The target is a CdiI immunity protein domain-containing protein from Actinoplanes. Its binding site spans helices and loops, mixing aromatic side chains with charged and polar groups, and the binder is a helical minibinder of 86 residues. All structures and outcomes here are computed predictions, not laboratory measurements.

Target sequence: MDGRPAVERVADALLAALPDFDYVYSNNIEAYDRFSPGLFFWEVVQATVRSYLGDQDEPDWRSTLDFMESAVRSGSQDERKAVGFHFLWNLPNRGDPGHDLVGELGPELTRILTRMQHGQPVD

Starting binder, the initial running best: SSEVEELIEEARAILEELEKELDNVDFDKSDLDYIKKRMDEAKELIEDIKKRVGDDEKAKKKLEHAQKELKYLQKQYEYVELKRKN

The binder's third helix runs from target Tyr32 past Trp42, Phe85 and Trp89 to the stretch from Met116 to Pro121, while its first helix approaches target Arg34. Every edit is to the binder.

Problem: Arg12 lies against target Tyr32, near the like-charged Arg34, and Glu78 grazes target Trp89. Does Arg12→Leu + Glu78→Asp bind more tightly or more loosely than the running best?

Solution: More loosely, the prediction says. Leu12 still meets Tyr32, but the shorter Asp78 has no steady contact, and binder Lys75 loses its hydrogen bond to target Asn93. Any relief of charge repulsion seems outweighed, though neither edit is isolated.

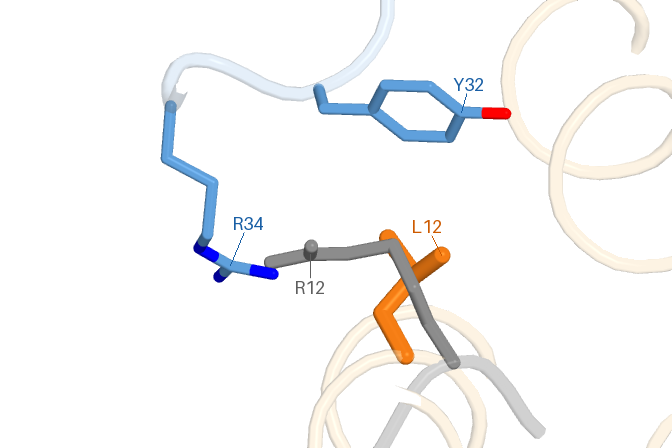
Arg12→Leu near target Tyr32 and Arg34, with the old side chain gray, the new one orange and target residues blue. Each close-up shows one of several predicted models, with close polar atoms joined by dashes; the description keeps to bonds found in a majority of the models.

Problem: Glu69 brushes target Ser36 and Leu39. Evaluate Glu69→Met: better binder, worse binder, or equivalent?

Solution: Equivalent, as modelled. Methionine only skims Leu39, probably burying too little surface to matter.

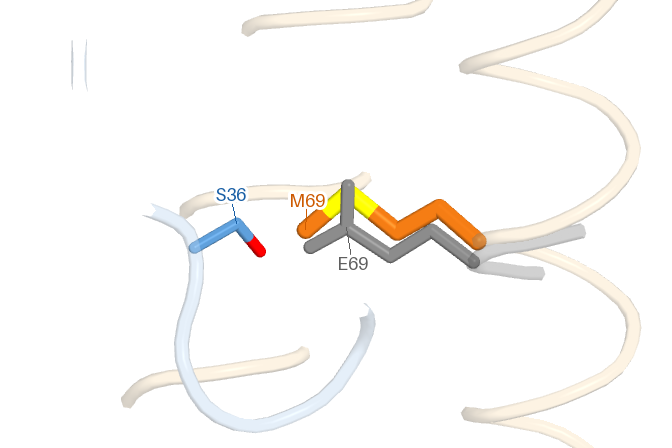
Glu69→Met beside target Ser36.

Problem: Tyr79 nestles against target Phe85, Trp89 and Met116 and hydrogen-bonds to the Gln120 backbone; Asn86 bonds to the target's His118 backbone and touches Gly119. How should Tyr79→Trp + Asn86→Gln rank against the running best?

Solution: Below it in predicted binding. Tryptophan keeps the hydrophobic neighbors but bonds to the Met116 backbone instead, and Gln86 merely rests on His118. Binder Gln76 also loses its bond to target Asn90, so the larger side chains may unsettle the fit.

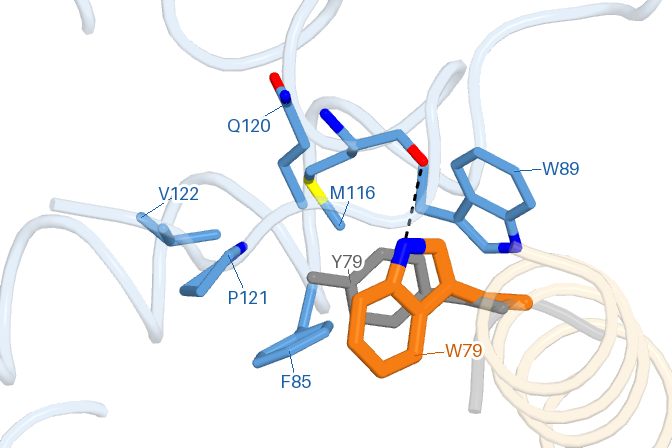
Tyr79→Trp among target Phe85, Trp89, Met116 and Gln120.

Problem: Lys75 lies on target Trp89 and hydrogen-bonds to it and to Asn93; Lys83 touches target Gly119 and Pro121. Would you expect Lys75→Arg + Lys83→Arg to help the binder engage?

Solution: Yes, it is predicted to help, and it becomes the running best. Arg75 keeps lysine's contacts, while Arg83 adds Gln120. Broader coverage of that loop may explain the gain, but the edits came together.

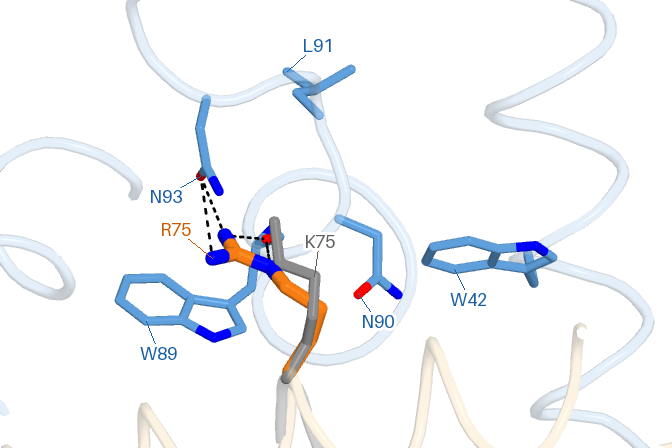
Lys75→Arg near target Trp42, Trp89 and Asn93.

Problem: Lys68 touches target Leu39 and Trp42 and forms a salt bridge with Glu43; Arg75 holds target Trp89 and Asn93. With Lys68→Tyr + Arg75→Thr, would the complex be more or less stable?

Solution: Far less stable, by prediction. Tyr68 keeps Leu39 and Trp42 but cannot form the salt bridge. Thr75 still touches Trp89 yet loses the bonds to that residue's backbone and to Asn93. Long, positive side chains seem to suit this region, although the blame cannot be divided.

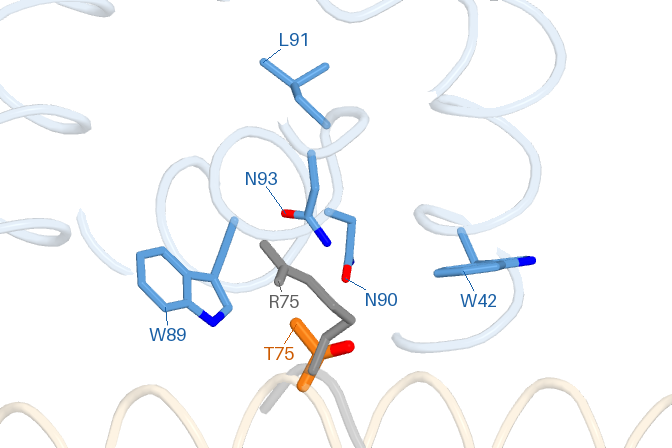
Arg75→Thr near target Trp89 and Asn93.

Problem: Leu22, on the first helix, has no steady target contact in the running best. Does Leu22→Arg improve binding, or is it a liability?

Solution: It is a predicted liability. Arginine hardly reaches target His86, and binder Lys68 slips off target Trp42. A charge here may disturb the binder's own packing without finding a partner.

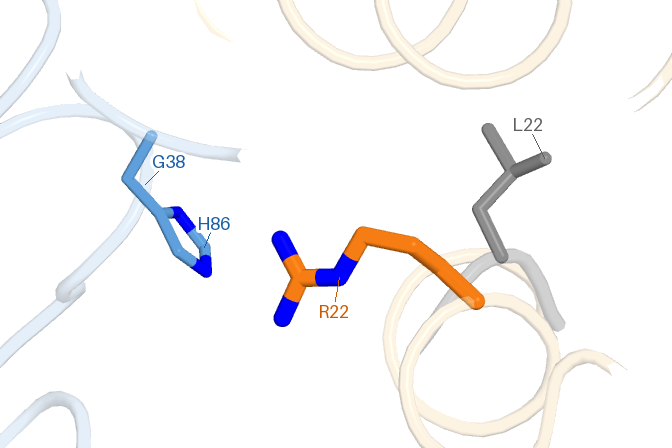
Leu22→Arg near target Gly38 and His86.

Problem: Arg12 now hydrogen-bonds to the target's Ala31 backbone and touches Tyr32; Arg83 covers target Gly119, Gln120 and Pro121. Would Arg12→Leu + Arg83→Lys tighten or loosen binding?

Solution: It is expected to loosen binding greatly. Leucine stays on Tyr32 but has no side-chain hydrogen-bond donor, and lysine gives up Gln120. Both mutants containing Leu12 fare poorly, which casts suspicion on it without isolating it.

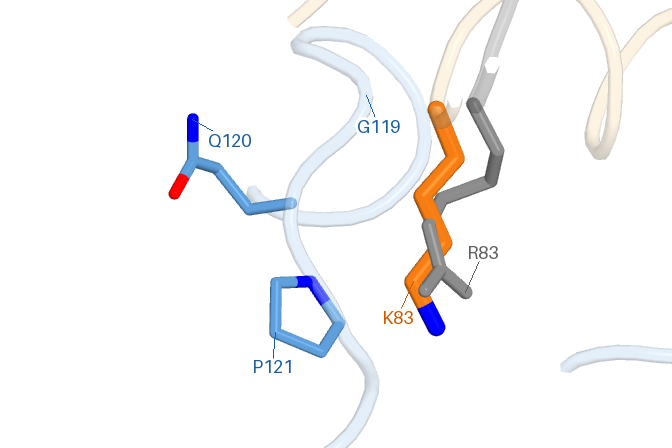
Arg83→Lys beside target Gly119, Gln120 and Pro121.

Problem: Glu69 now hydrogen-bonds to target Tyr32, and Tyr79 sits among target Phe85, Trp89 and Met116. Is Glu69→Met + Tyr79→Arg better, worse, or equivalent?

Solution: A far worse binder, as modelled, and the pose shifts. Met69 rests on target Leu39. Arg79 keeps Trp89, bonding to its backbone and that of Leu91, but abandons Phe85, Met116 and Gln120; binder Lys68 loses its salt bridge. Since Met69 alone was neutral earlier, the likelier cause is swapping a ring for a charge in a hydrophobic patch.

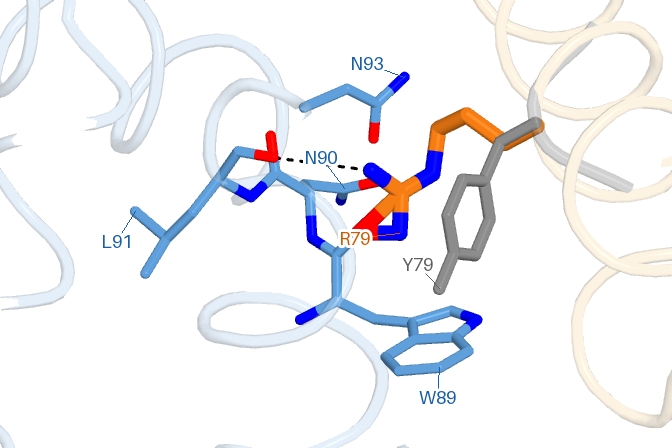
Tyr79→Arg near target Trp89 and Leu91, with the old binder laid onto the new pose.

Problem: Tyr72 spreads over target Gly38, Leu39 and Trp42. Where should Tyr72→Ala rank against the running best?

Solution: Level with it in predicted binding. Alanine keeps only Trp42, but new hydrogen bonds link binder Glu19, Ala66 and Glu69 to target Gly38, Tyr32 and Ser36, respectively. These may offset the missing ring: a well-connected residue need not be essential.

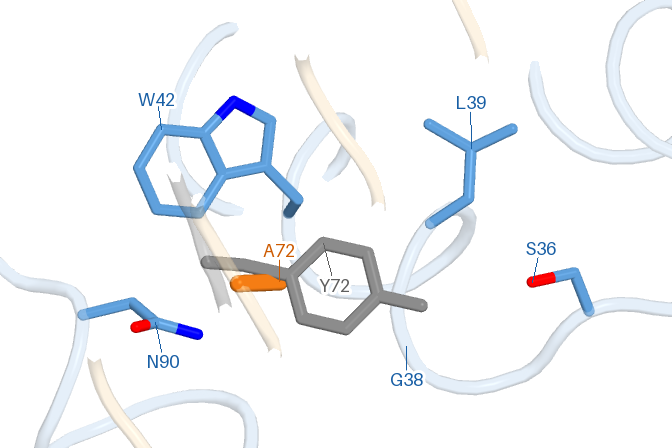
Tyr72→Ala beside target Gly38, Leu39 and Trp42.

Problem: Asn86, at the binder's tip, touches target Gly119. Should Asn86→Tyr help engagement?

Solution: No, it is predicted to hinder it. Tyrosine touches both His118 and Gly119, so lost contact does not explain the result. This loop may simply accommodate a small residue more easily.

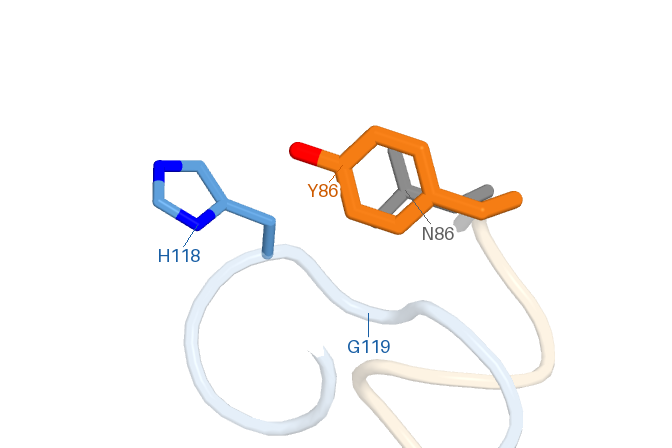
Asn86→Tyr beside target His118 and Gly119.

Problem: Glu78 grazes target Trp89, and Leu82 lies against target Gln117 and Gly119. Would Glu78→Asp + Leu82→Phe make the complex more or less stable?

Solution: Less stable, in the prediction. Asp78 falls out of steady contact, and Phe82 gains no partner. Binder Arg75 stops packing against Trp89, and binder Tyr79 loses its bond to target Gln120. The bulkier ring may displace its neighbors, though Asp78 could also contribute.

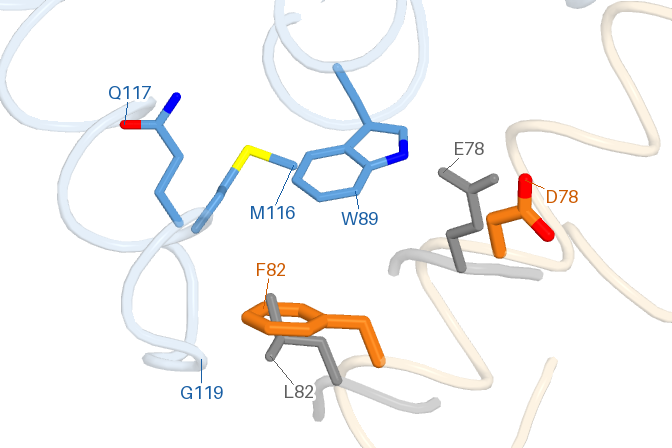
Leu82→Phe and Glu78→Asp near target Trp89, Gln117 and Gly119.

Problem: Glu69 hydrogen-bonds to target Tyr32. Is Glu69→Gln an improvement or a liability?

Solution: It improves predicted binding and becomes the running best. Glutamine trades that bond for contact with target Leu39, and binder Glu19 gains a bond to target Ser36. A neutral amide may suit this partly hydrophobic edge; since methionine brought no gain, removing the charge is probably not the whole explanation.

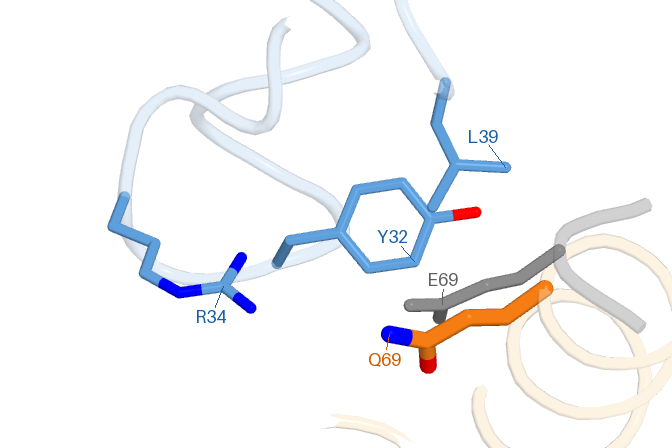
Glu69→Gln near target Tyr32, Arg34 and Leu39.

Problem: Leu82 meets target Gln117 and Gly119, and Arg83 meets target Gln120 and Pro121. Does Leu82→His + Arg83→Gln bind more tightly or more loosely?

Solution: More loosely, as computed. His82 touches target Trp89 and bonds to the Met116 and Gln117 backbones, while Gln83 touches only Gly119. Binder Tyr79 again loses its bond to Gln120. The new polar bonds apparently do not repay the lost fit along the loop.

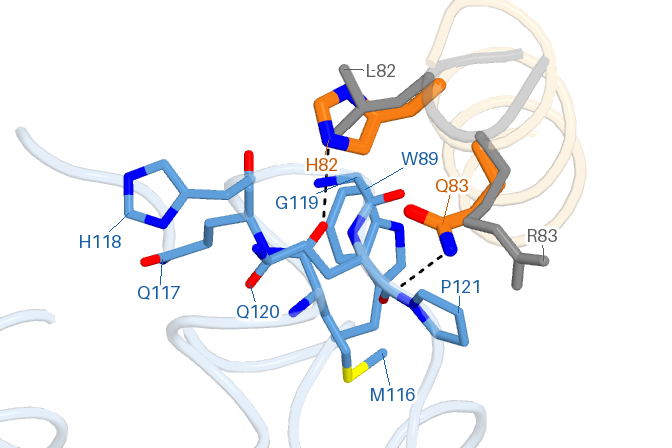
Leu82→His and Arg83→Gln beside target Trp89 and the stretch from Met116 to Pro121.

Problem: His65 rests on target Ala31 and Tyr32, its backbone bonding to Tyr32; Arg83 lies on target Gln120 and Pro121. Evaluate His65→Asp + Arg83→Leu: better, worse, or equivalent?

Solution: Equivalent in predicted binding. Both replacements keep their predecessors' contacts. Position 83 therefore seems to depend more on covering the loop than on carrying a charge.

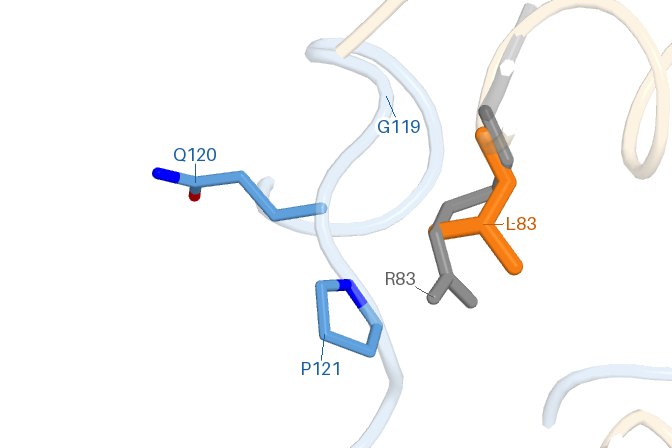
Arg83→Leu beside target Gly119, Gln120 and Pro121.

Problem: His65 contacts target Ala31 and Tyr32, while Leu70 has no steady target partner. How should His65→Asp + Leu70→Phe rank?

Solution: Level with the running best, by prediction. Asp65 again preserves the contacts, and Phe70 stays clear of the target. The hydrogen bond at 65 uses the binder's backbone, which may explain why such different side chains serve.

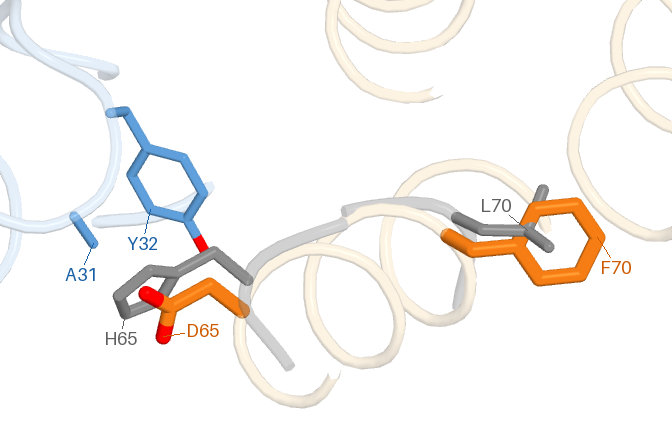
His65→Asp and Leu70→Phe, with target Ala31 and Tyr32.

Problem: Glu16 only brushes target Arg34, and His65 sits on target Ala31 and Tyr32. Would you expect Glu16→Asp + His65→Asn to help?

Solution: Yes, it is expected to help, and it becomes the running best. Asp16 forms a salt bridge with Arg34, Asn65 keeps histidine's contacts, and binder Arg12 gains packing and a hydrogen bond with Tyr32. The shorter acid may place its charge better, but neither edit is tested alone.

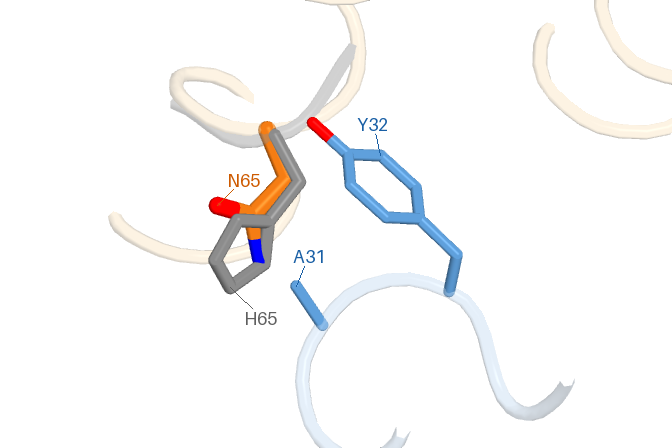
His65→Asn beside target Ala31 and Tyr32.

Problem: Arg75 touches target Trp42 and Trp89 and hydrogen-bonds to Trp89 and Asn93. Would Arg75→Lys leave the complex more or less stable?

Solution: About equally stable, as modelled. Lysine loses Trp42 and the bond to Trp89's backbone but still lies on Trp89 and reaches Asn93. Either long, basic residue seems sufficient, hinting that the earlier paired gain owes more to Arg83.

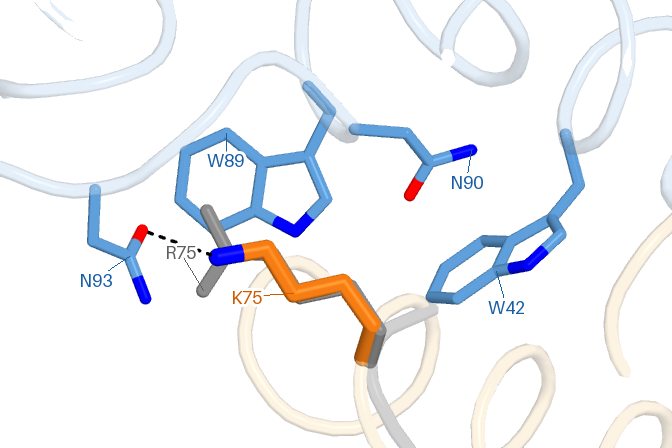
Arg75→Lys near target Trp42, Trp89 and Asn93.

Problem: Arg83 covers target Gly119, Gln120 and Pro121. Does Arg83→Met improve binding, or is it a liability?

Solution: Neither; it is predicted to be neutral. Methionine covers the same residues, although binder Tyr79 loses its bond to Gln120. As with leucine, nonpolar packing apparently suffices here.

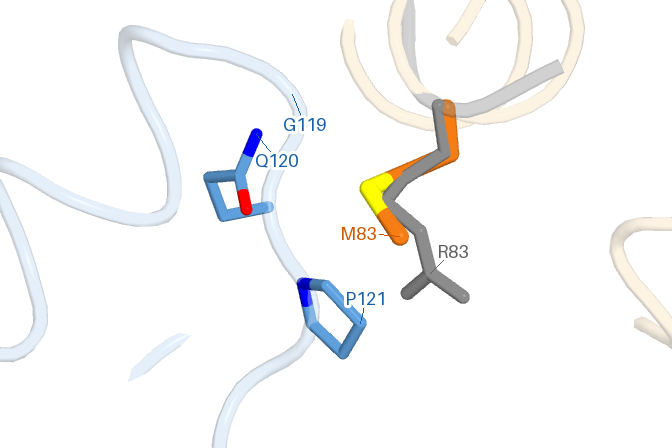
Arg83→Met beside target Gly119, Gln120 and Pro121.

The overall best carries Glu16→Asp + His65→Asn + Glu69→Gln + Lys75→Arg + Lys83→Arg. It is predicted to bind far better than the start, with a confidently modelled interface.

Final binder: SSEVEELIEEARAILDELEKELDNVDFDKSDLDYIKKRMDEAKELIEDIKKRVGDDEKAKKKLENAQKQLKYLQRQYEYVELRRKN

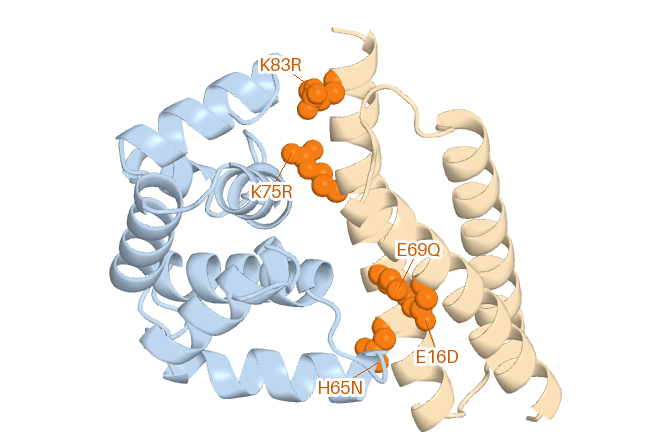
The final complex, with the target pale blue, the binder pale orange and side chains that differ from the start shown as orange spheres.

The predictions favor a binder whose third helix carries most of the interface. Keep tyrosine at 79 against target Phe85, Trp89 and Met116, lysine at 68 for target Glu43, and arginine or lysine at 75 for target Trp89 and Asn93. Gln76, never edited, adds hydrogen bonds to target Phe85 and Asn90. Position 83 should cover target Gln120 and Pro121, as arginine, methionine and leucine do, with Leu82 and Asn86 alongside.

At the other end, the predictions favor glutamine at 69 against target Leu39, aspartate at 16 for target Arg34 together with asparagine at 65, and keeping Arg12 on target Tyr32 despite the nearby like charge. Positions 65, 70 and 72 tolerate the changes tried.

They disfavor arginine at 22 and tyrosine at 86. From paired edits, and so less certainly, they also warn against arginine or tryptophan at 79, rings at 82, lysine or glutamine at 83, leucine at 12, aspartate at 78, and removing the positive charges at 68 and 75 together.